Tuning a nanobody against a DUF6634 family protein

The surface this nanobody covers is a patch of strands and neighbouring loops on a DUF6634 family protein from Alphaproteobacteria. Every structure and binding effect described here comes from computation, and none has been measured.

The target, possibly one domain of a larger protein: MARRYTTELVSLYNQALDAVEQRDKFDLGAAPVLTGYVSVKVPTGRIFMFGNATDHPLLGNTLISTSDLVWLDHDVKIARTVSRFYRIEAKADFPKGSLVAAGYLWGRVLGDEELQCMLRENADRFRKLMN

The starting nanobody: QVQLVESGGGLVQPGGSLRLSCAASGFTFILLSMGWYRQAPGKQRELVARFTVLGGTNYADSVKGRFTISGDNAKNTVYLQMNSLKPEDTAVYYCNAKATPEGYDDIQEDYWGQGTQVTVSS

Computed backbone of the complex, before any changes:
Amino acid sequence: MARRYTTELVSLYNQALDAVEQRDKFDLGAAPVLTGYVSVKVPTGRIFMFGNATDHPLLGNTLISTSDLVWLDHDVKIARTVSRFYRIEAKADFPKGSLVAAGYLWGRVLGDEELQCMLRENADRFRKLMN
Amino acid sequence: QVQLVESGGGLVQPGGSLRLSCAASGFTFILLSMGWYRQAPGKQRELVARFTVLGGTNYADSVKGRFTISGDNAKNTVYLQMNSLKPEDTAVYYCNAKATPEGYDDIQEDYWGQGTQVTVSS
């Protein structure tokens, strides 16, 4: 009923969008790798990734959940969460629309085209919330 | 601030059953896993049962076939159904969650409840 997003999340999301626009200034080859990943939408409309991280600067080599997914490019195999860039490999083989556990909430696995549509909508939404 | 509150422990005879509950509040929105650990006096804390967001479940060999982990998303609650209890199951049972704090980083932290005692009478 109330706001779905804190002021801090709005700020971090917009910083991540700025980083995506300026991605050529980052050493993306040094980004941690996320393999066997899945993108999941939870009932609040937020989108996250889950997968096996390699060379994560804080977590090392382990299964992780990410902060909010902001941007993903299937062609260059790079994703941006509110926290960092990831190199992505070997998407998990879940049928589009499958339900998976996402914390206390069941989330819906997003197929590639729906994911891009929702990320575009979220980018527009978060840019407006910043104004 | 995530809070995990266990309930359902108690004294039970061998062969009996108990159902533990862990109610979560304070909103961790990105859970990697939730589960149950136990610690008997003089022993290290050990995994009992856990599930992850990707659908895997793990049980300690000593409880396979007797214990079942489940969840109720509407109540933000995880359960441990404990059947065919043995004196060796006597321990403090702790609820655990691995989660990313809301919205800020991909950091995963462990959150623990304060524990609930399960005693299987000798």
């Amino acid at each position: 009923m109330a706001r779905r997003y804190t002021t801090e999340l709005v700020s971090l999301y917009n910083q991540a969008l700025d980083a995506v626009e300026q991605r050529d200034k980052f050493d993306l080859g040094a980004a941690p790798v996320l393999t066997g990943y899945v993108s999941v939408k939870v009932p609040t409309g937020r989108i996250f990734m889950f997968g096996n991280a390699t060379d994560h600067p804080l977590l090392g080599n382990t299964l992780i959940s990410t902060s909010d997914l902001v941007w993903l490019d299937h062609d260059v195999k790079i994703a941006r969460t509110v926290s960092r860039f990831y190199r992505i490999e070997a998407k998990a083989d879940f049928p589009k629309g499958s339900l998976v556990a996402a914390g206390y909430l069941w989330g819906r696995v997003l197929g590639d085209e729906e994911l891009q549509c929702m990320l575009r909508e979220n980018a527009d939404r978060f840019r407006k919330l910043m104004n | 601030q995530v809070q995990l509150v266990e309930s359902g422990g108690g004294l039970v005879q061998p062969g009996g059953s108990l159902r533990l509950s862990c109610a979560a509040s304070g909103f961790t929105f990105i859970l990697l896993s939730m589960g149950w650990y136990r610690q008997a006096p003089g022993k290290q804390r050990e995994l009992v049962a856990r599930f992850t967001v990707l659908g895997g479940t793990n049980y300690a060999d000593s409880v396979k076939g007797r214990f079942t982990i489940s969840g109720d998303n509407a109540k933000n609650t995880v359960y441990l159904q404990m059947n065919s209890l043995k004196p060796e199951d006597t321990a403090v049972y702790y609820c655990n969650a691995k989660a990313t704090p809301e919205g800020y980083d991909d950091i995963q932290e462990d959150y623990w409840g304060q524990g609930t005692q399960v005693t299987v009478s000798s």

Numbering is sequential along each chain, with no antibody scheme applied. Mutations are always in the nanobody, and each variant is built on and compared with the incumbent, the best design so far.

What does D105->L do in CDR3? The starting design has no reliable placement on the target, so the aspartate has no known partners.

Prediction: The variant binds more weakly. It also lacks a settled position, leaving no contacts to explain why.

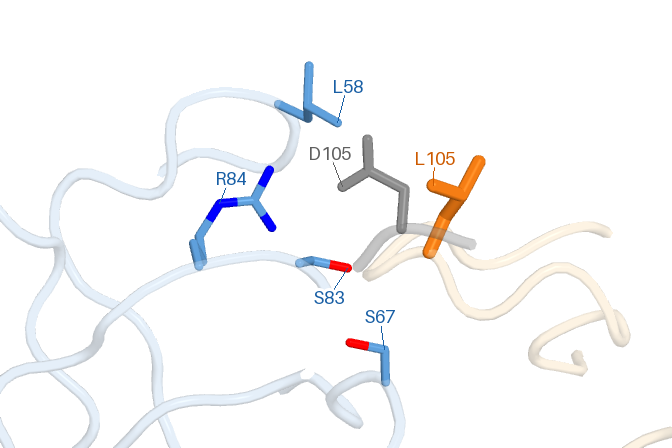
D105->L near target L58, S67, S83 and R84, with the old side chain gray, the new one orange and target residues blue, as in every close-up. Each close-up shows one of several predicted models, with close polar atoms joined by dashes; the discussion ignores those that don't recur across predictions.

How about L31->Y + G103->A + Y104->F + D106->L? These CDR1 and CDR3 residues have no assignable contacts either.

Prediction: Binding weakens. The greasier CDR3 brings no dependable docking, and the mutations cannot be judged separately.

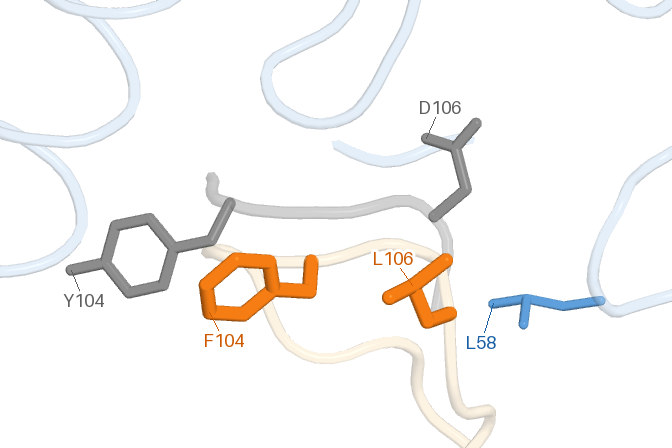
D106->L and Y104->F with target L58, the old binder overlaid on the new pose.

What happens with V53->I + E102->G, which enlarges a CDR2 side chain and removes a CDR3 acid, both without known partners?

Prediction: Weaker binding again, with the placement still too uncertain to suggest a cause.

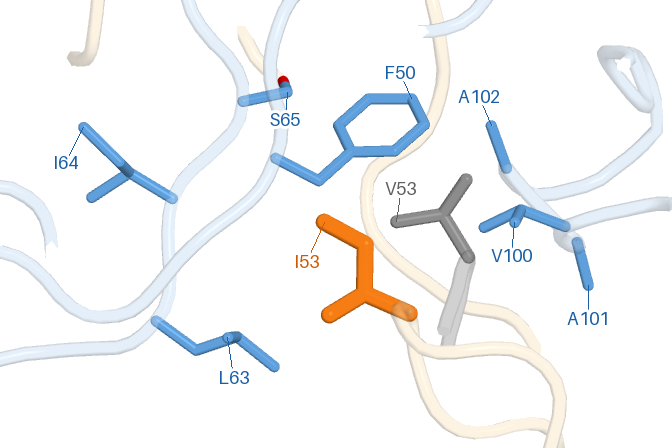
V53->I near target F50, L63 and V100.

And T52->P + L54->F + E102->I + D105->N? This reworks CDR2 and removes two CDR3 charges, all at positions with unknown contacts.

Prediction: This one also binds more weakly and remains unplaced. The starting design is still the incumbent.

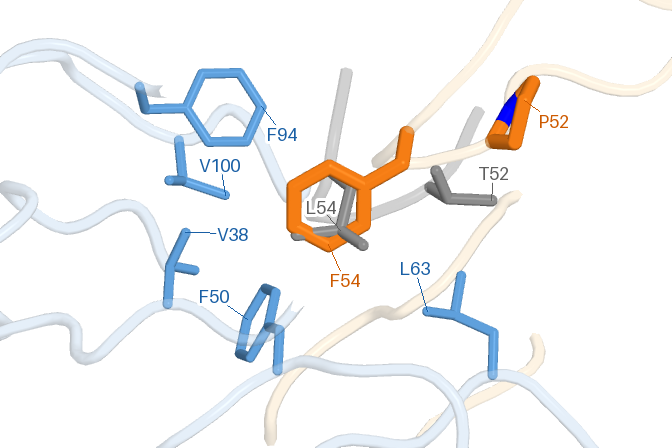
L54->F and T52->P near target V38, F50, L63 and F94.

Does L31->I matter? It only moves the branch point of a CDR1 side chain with no established partners.

Prediction: The variant binds far more tightly and becomes the incumbent, now with a well-defined position. I31 itself only grazes target A102 and Y104, so direct contact hardly explains the gain. Branching next to the backbone may help shape CDR1, whose I30 lies against target F50.

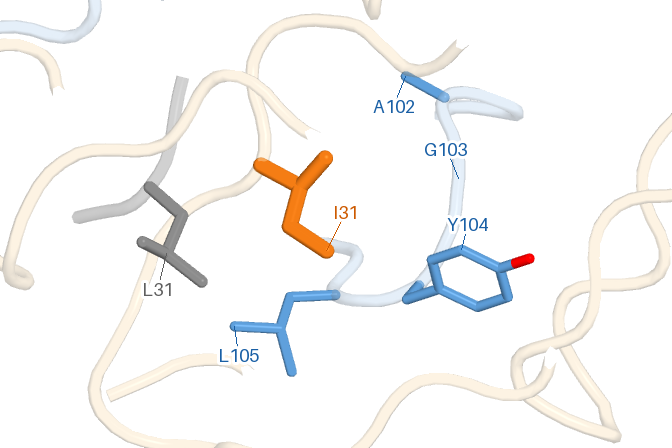
L31->I beside target A102, G103, Y104 and L105.

What follows from V53->P + Q108->L? V53 rests on target F50, L63 and V100, while Q108 in CDR3 hydrogen bonds to the backbone of target L63.

Prediction: Binding is much weaker, and the defined placement is lost. Leucine's side chain cannot make that hydrogen bond and proline may distort CDR2, so either could be responsible.

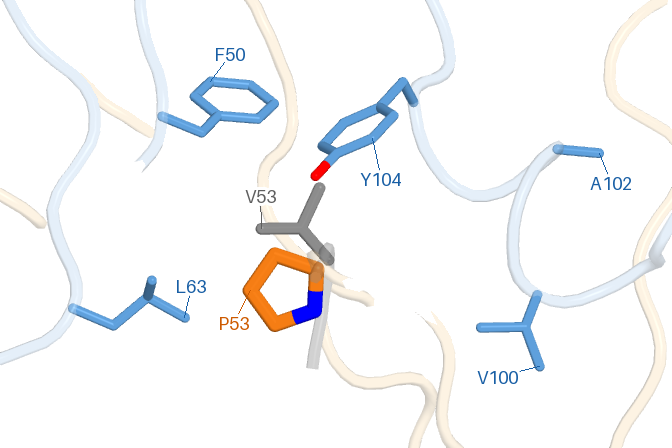
V53->P near target F50, L63 and V100.

What about I30->L + L54->F + D105->Q + Q108->M? I30 meets target F48, F50 and S65, and L54 meets target G51, L63 and F94. D105 lies against target T66, hydrogen bonds to S83 and forms a salt bridge with R84. Q108 holds the target's L63 backbone.

Prediction: The nanobody binds far more weakly and no longer docks reliably. Reshaping hydrophobic contacts while removing polar anchors probably disturbs too much at once.

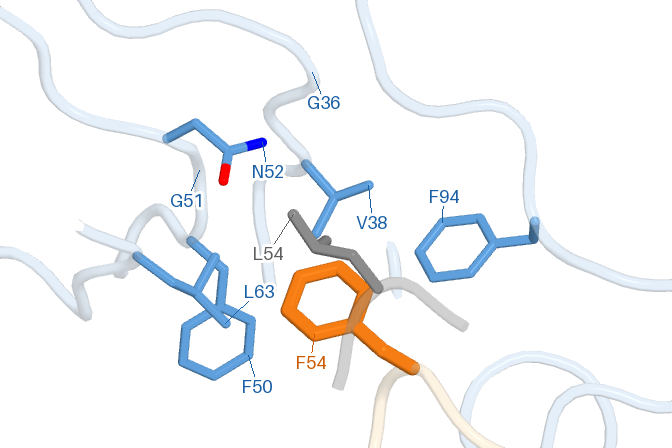
L54->F among target F50, G51, L63 and F94.

How does F27->W + I30->A fare in CDR1? F27 has no lasting contact, whereas I30 sits on target F48, F50 and S65.

Prediction: It binds more weakly. W27 finds no steady partner, and A30 keeps the phenylalanines but loses target S65. The nanobody shifts, gaining contacts through T28, F29 and T100 while E102 leaves target T44 and F48. Alanine may be too small to hold the original seating.

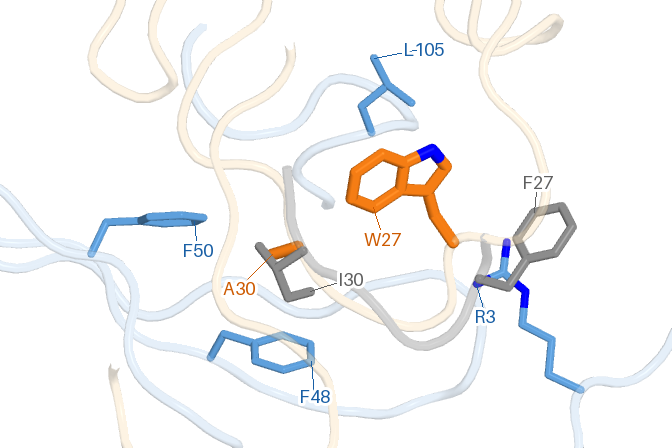
I30->A and F27->W with target R3, F48, F50 and L105, the old binder overlaid on the new pose.

Next, what does V53->I + E102->R do? V53 touches target F50, L63 and V100, and E102 hydrogen bonds to target T44 while lying against R46 and F48.

Prediction: Binding weakens. I53 keeps only target F50, R102 moves to target W106, and I30 trades target F48 for W106. A positive charge plausibly sits badly beside target R46, though the bulkier isoleucine could contribute.

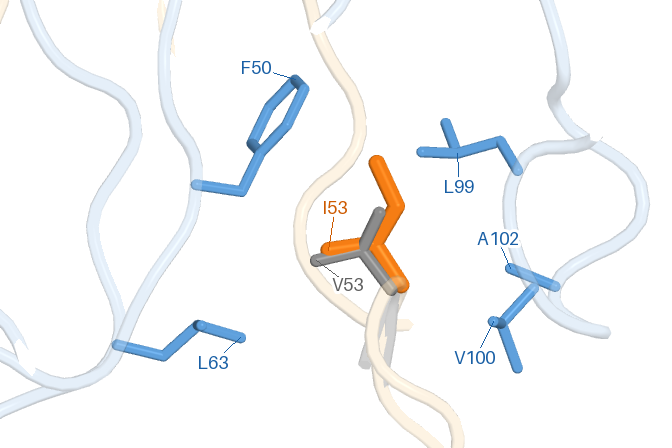
V53->I with target F50, L63, V100 and A102.

What comes of T52->D + I107->F? T52 in CDR2 leans on target L63, and I107 in CDR3 just brushes target L59.

Prediction: The pair binds more tightly, and both mutations join the incumbent. D52 and F107 touch the same residues as their predecessors, so the contacts leave the gain unexplained.

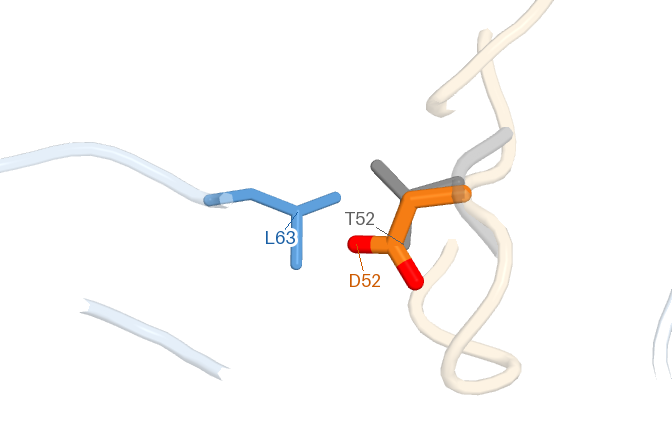
T52->D beside target L63.

What is the effect of I31->S? In this incumbent, I31 has no persistent target contact.

Prediction: The variant binds far more weakly. S31 skims target F50 and A102 through Y104. Elsewhere, V53 loses target L63, L54 loses F50 and E102 loses its bond to T44, and new contacts from F27, T100 and D106 do not compensate. This supports the idea that isoleucine acts indirectly, by positioning the loops.

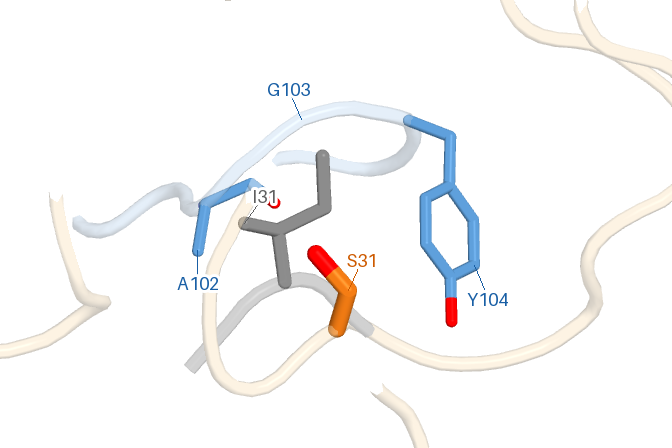
I31->S near target A102, G103 and Y104.

How does CDR3 respond to P101->R + F107->I? P101 has no steady partner, and F107 lightly touches target L59.

Prediction: Binding is about the same, and the incumbent stays. R101 finds no partner, and I107 still brushes target L59. D105 exchanges target S83 for H56 and Y86, while D106 leaves target L58. This hints that D52 mattered more than F107 in the earlier gain, although R101 clouds the comparison.

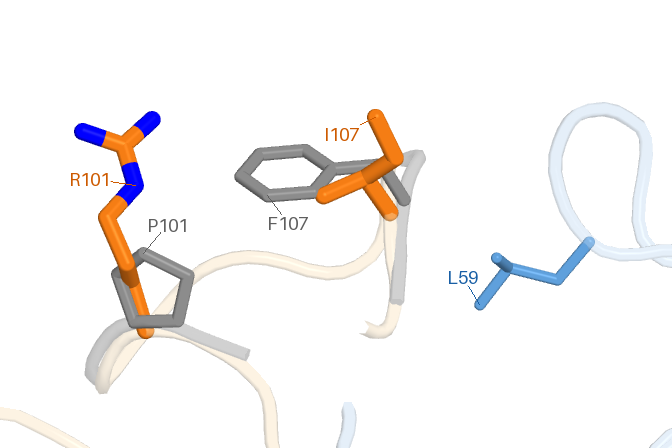
F107->I and P101->R, with target L59.

What about F29->Y + L32->S + V53->A + Y104->P? F29 has no regular partner, and the nanobody's Y104 grazes target S65. L32 covers target F50, L63, I64 and S65, and V53 covers target F50, L63 and V100.

Prediction: Much weaker binding results, with no trustworthy placement. Shrinking L32 and V53 likely empties the hydrophobic centre of the interface, though the other mutations may share the blame.

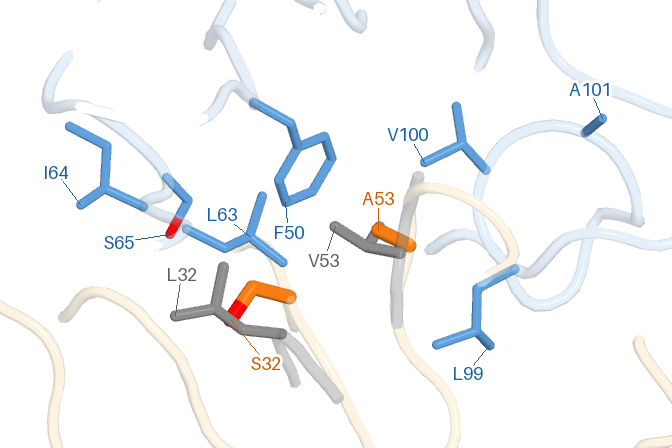
V53->A and L32->S against target F50, L63, I64, S65 and V100.

What changes with I30->V + D105->G? I30 rests on target F50, while D105 contacts target T66, hydrogen bonds to S83 and pairs with R84.

Prediction: This variant binds more weakly. V30 keeps target F50, but L54 loses it, and G105 only skims the nearby target loops. D106 takes over the salt bridge to target R84, apparently without making up for what is lost.

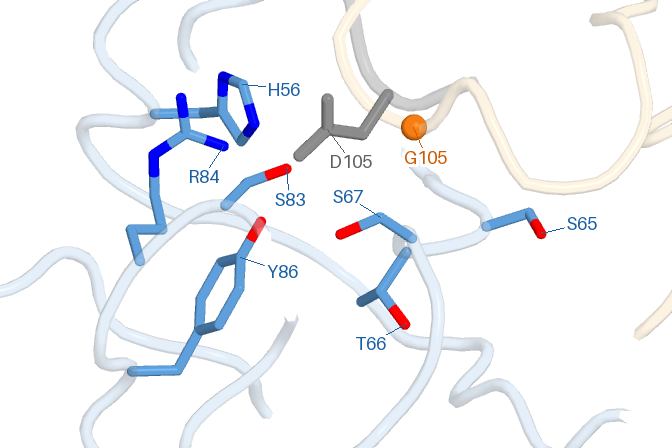
D105->G near target H56, T66, S83, R84 and Y86.

How does T100->S + P101->R + E102->D + E109->Y play out in CDR3? T100 grazes target S65, and P101 and E109 have no steady partners. E102 hydrogen bonds to target T44 and lies against R46 and F48.

Prediction: Binding tightens, and all four mutations enter the incumbent. D102 forms a salt bridge with target R46, hydrogen bonds to target Y104 and touches target A2, while the other three gain no partners. The nanobody's T28, N76 and Y104 pick up target M1, G103 and R3 respectively, and D106 leaves target L58. The shorter acid may fit target R46 better, but no variant isolates it.

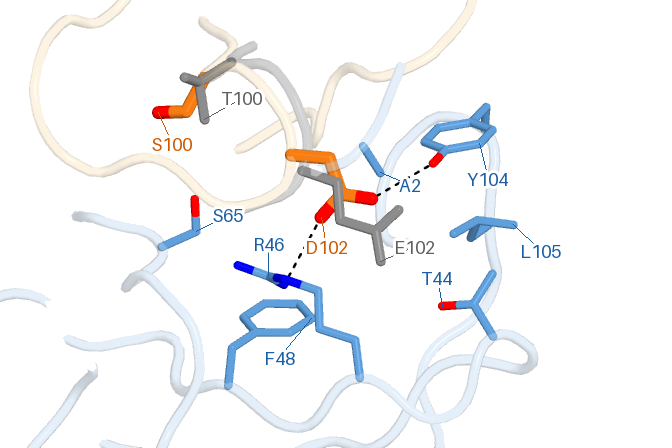
E102->D and T100->S with target A2, T44, R46, S65 and Y104.

What does Y104->F do? The nanobody's tyrosine lies against target R3 and hydrogen bonds to it.

Prediction: Binding is essentially unchanged, and the incumbent stays. F104 leaves target R3 and merely brushes S65, suggesting that the hydrogen bond adds little.

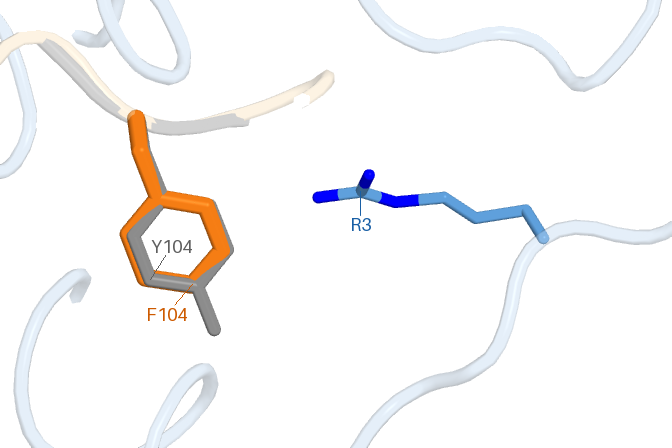
Y104->F with target R3.

The best design carries L31->I + T52->D + T100->S + P101->R + E102->D + I107->F + E109->Y. It has a confidently modelled interface and is predicted to bind far more tightly than the start.

Its sequence: QVQLVESGGGLVQPGGSLRLSCAASGFTFIILSMGWYRQAPGKQRELVARFDVLGGTNYADSVKGRFTISGDNAKNTVYLQMNSLKPEDTAVYYCNAKASRDGYDDFQYDYWGQGTQVTVSS

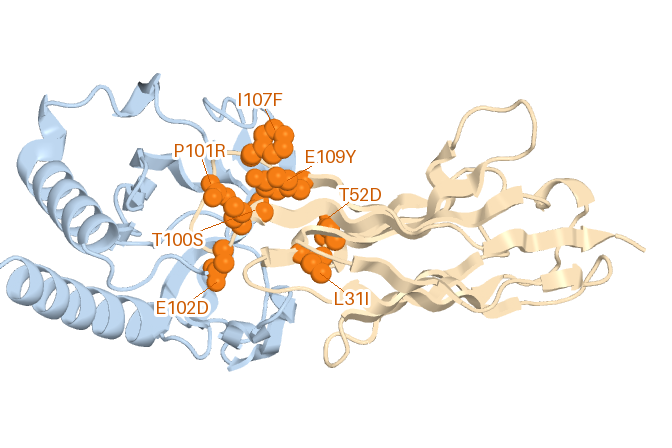
The final complex, with the target pale blue, the binder pale orange and side chains changed from the start as orange spheres.

For this target, the predictions favor a hydrophobic centre with polar anchors around it. The nanobody's I30, L32, V53 and L54 cover target F50, with L32 and L54 also on target L63, and medium-sized aliphatic side chains appear to suit them. Isoleucine at nanobody position 31 has the clearest support, beating both leucine and serine despite little direct contact.

Around that centre, the predictions favor aspartate at 102 facing target R46, aspartate at 105 facing target R84, H56, S83 and Y86, and glutamine at 108 on the target's L63 backbone. D52 is worth keeping, while nanobody positions 101, 104 and 107 look more tolerant. Avoid shrinking or enlarging the central side chains, putting proline in CDR2, and removing the anchoring acids or glutamine, bearing in mind that most of these cautions come from mutations made in combination.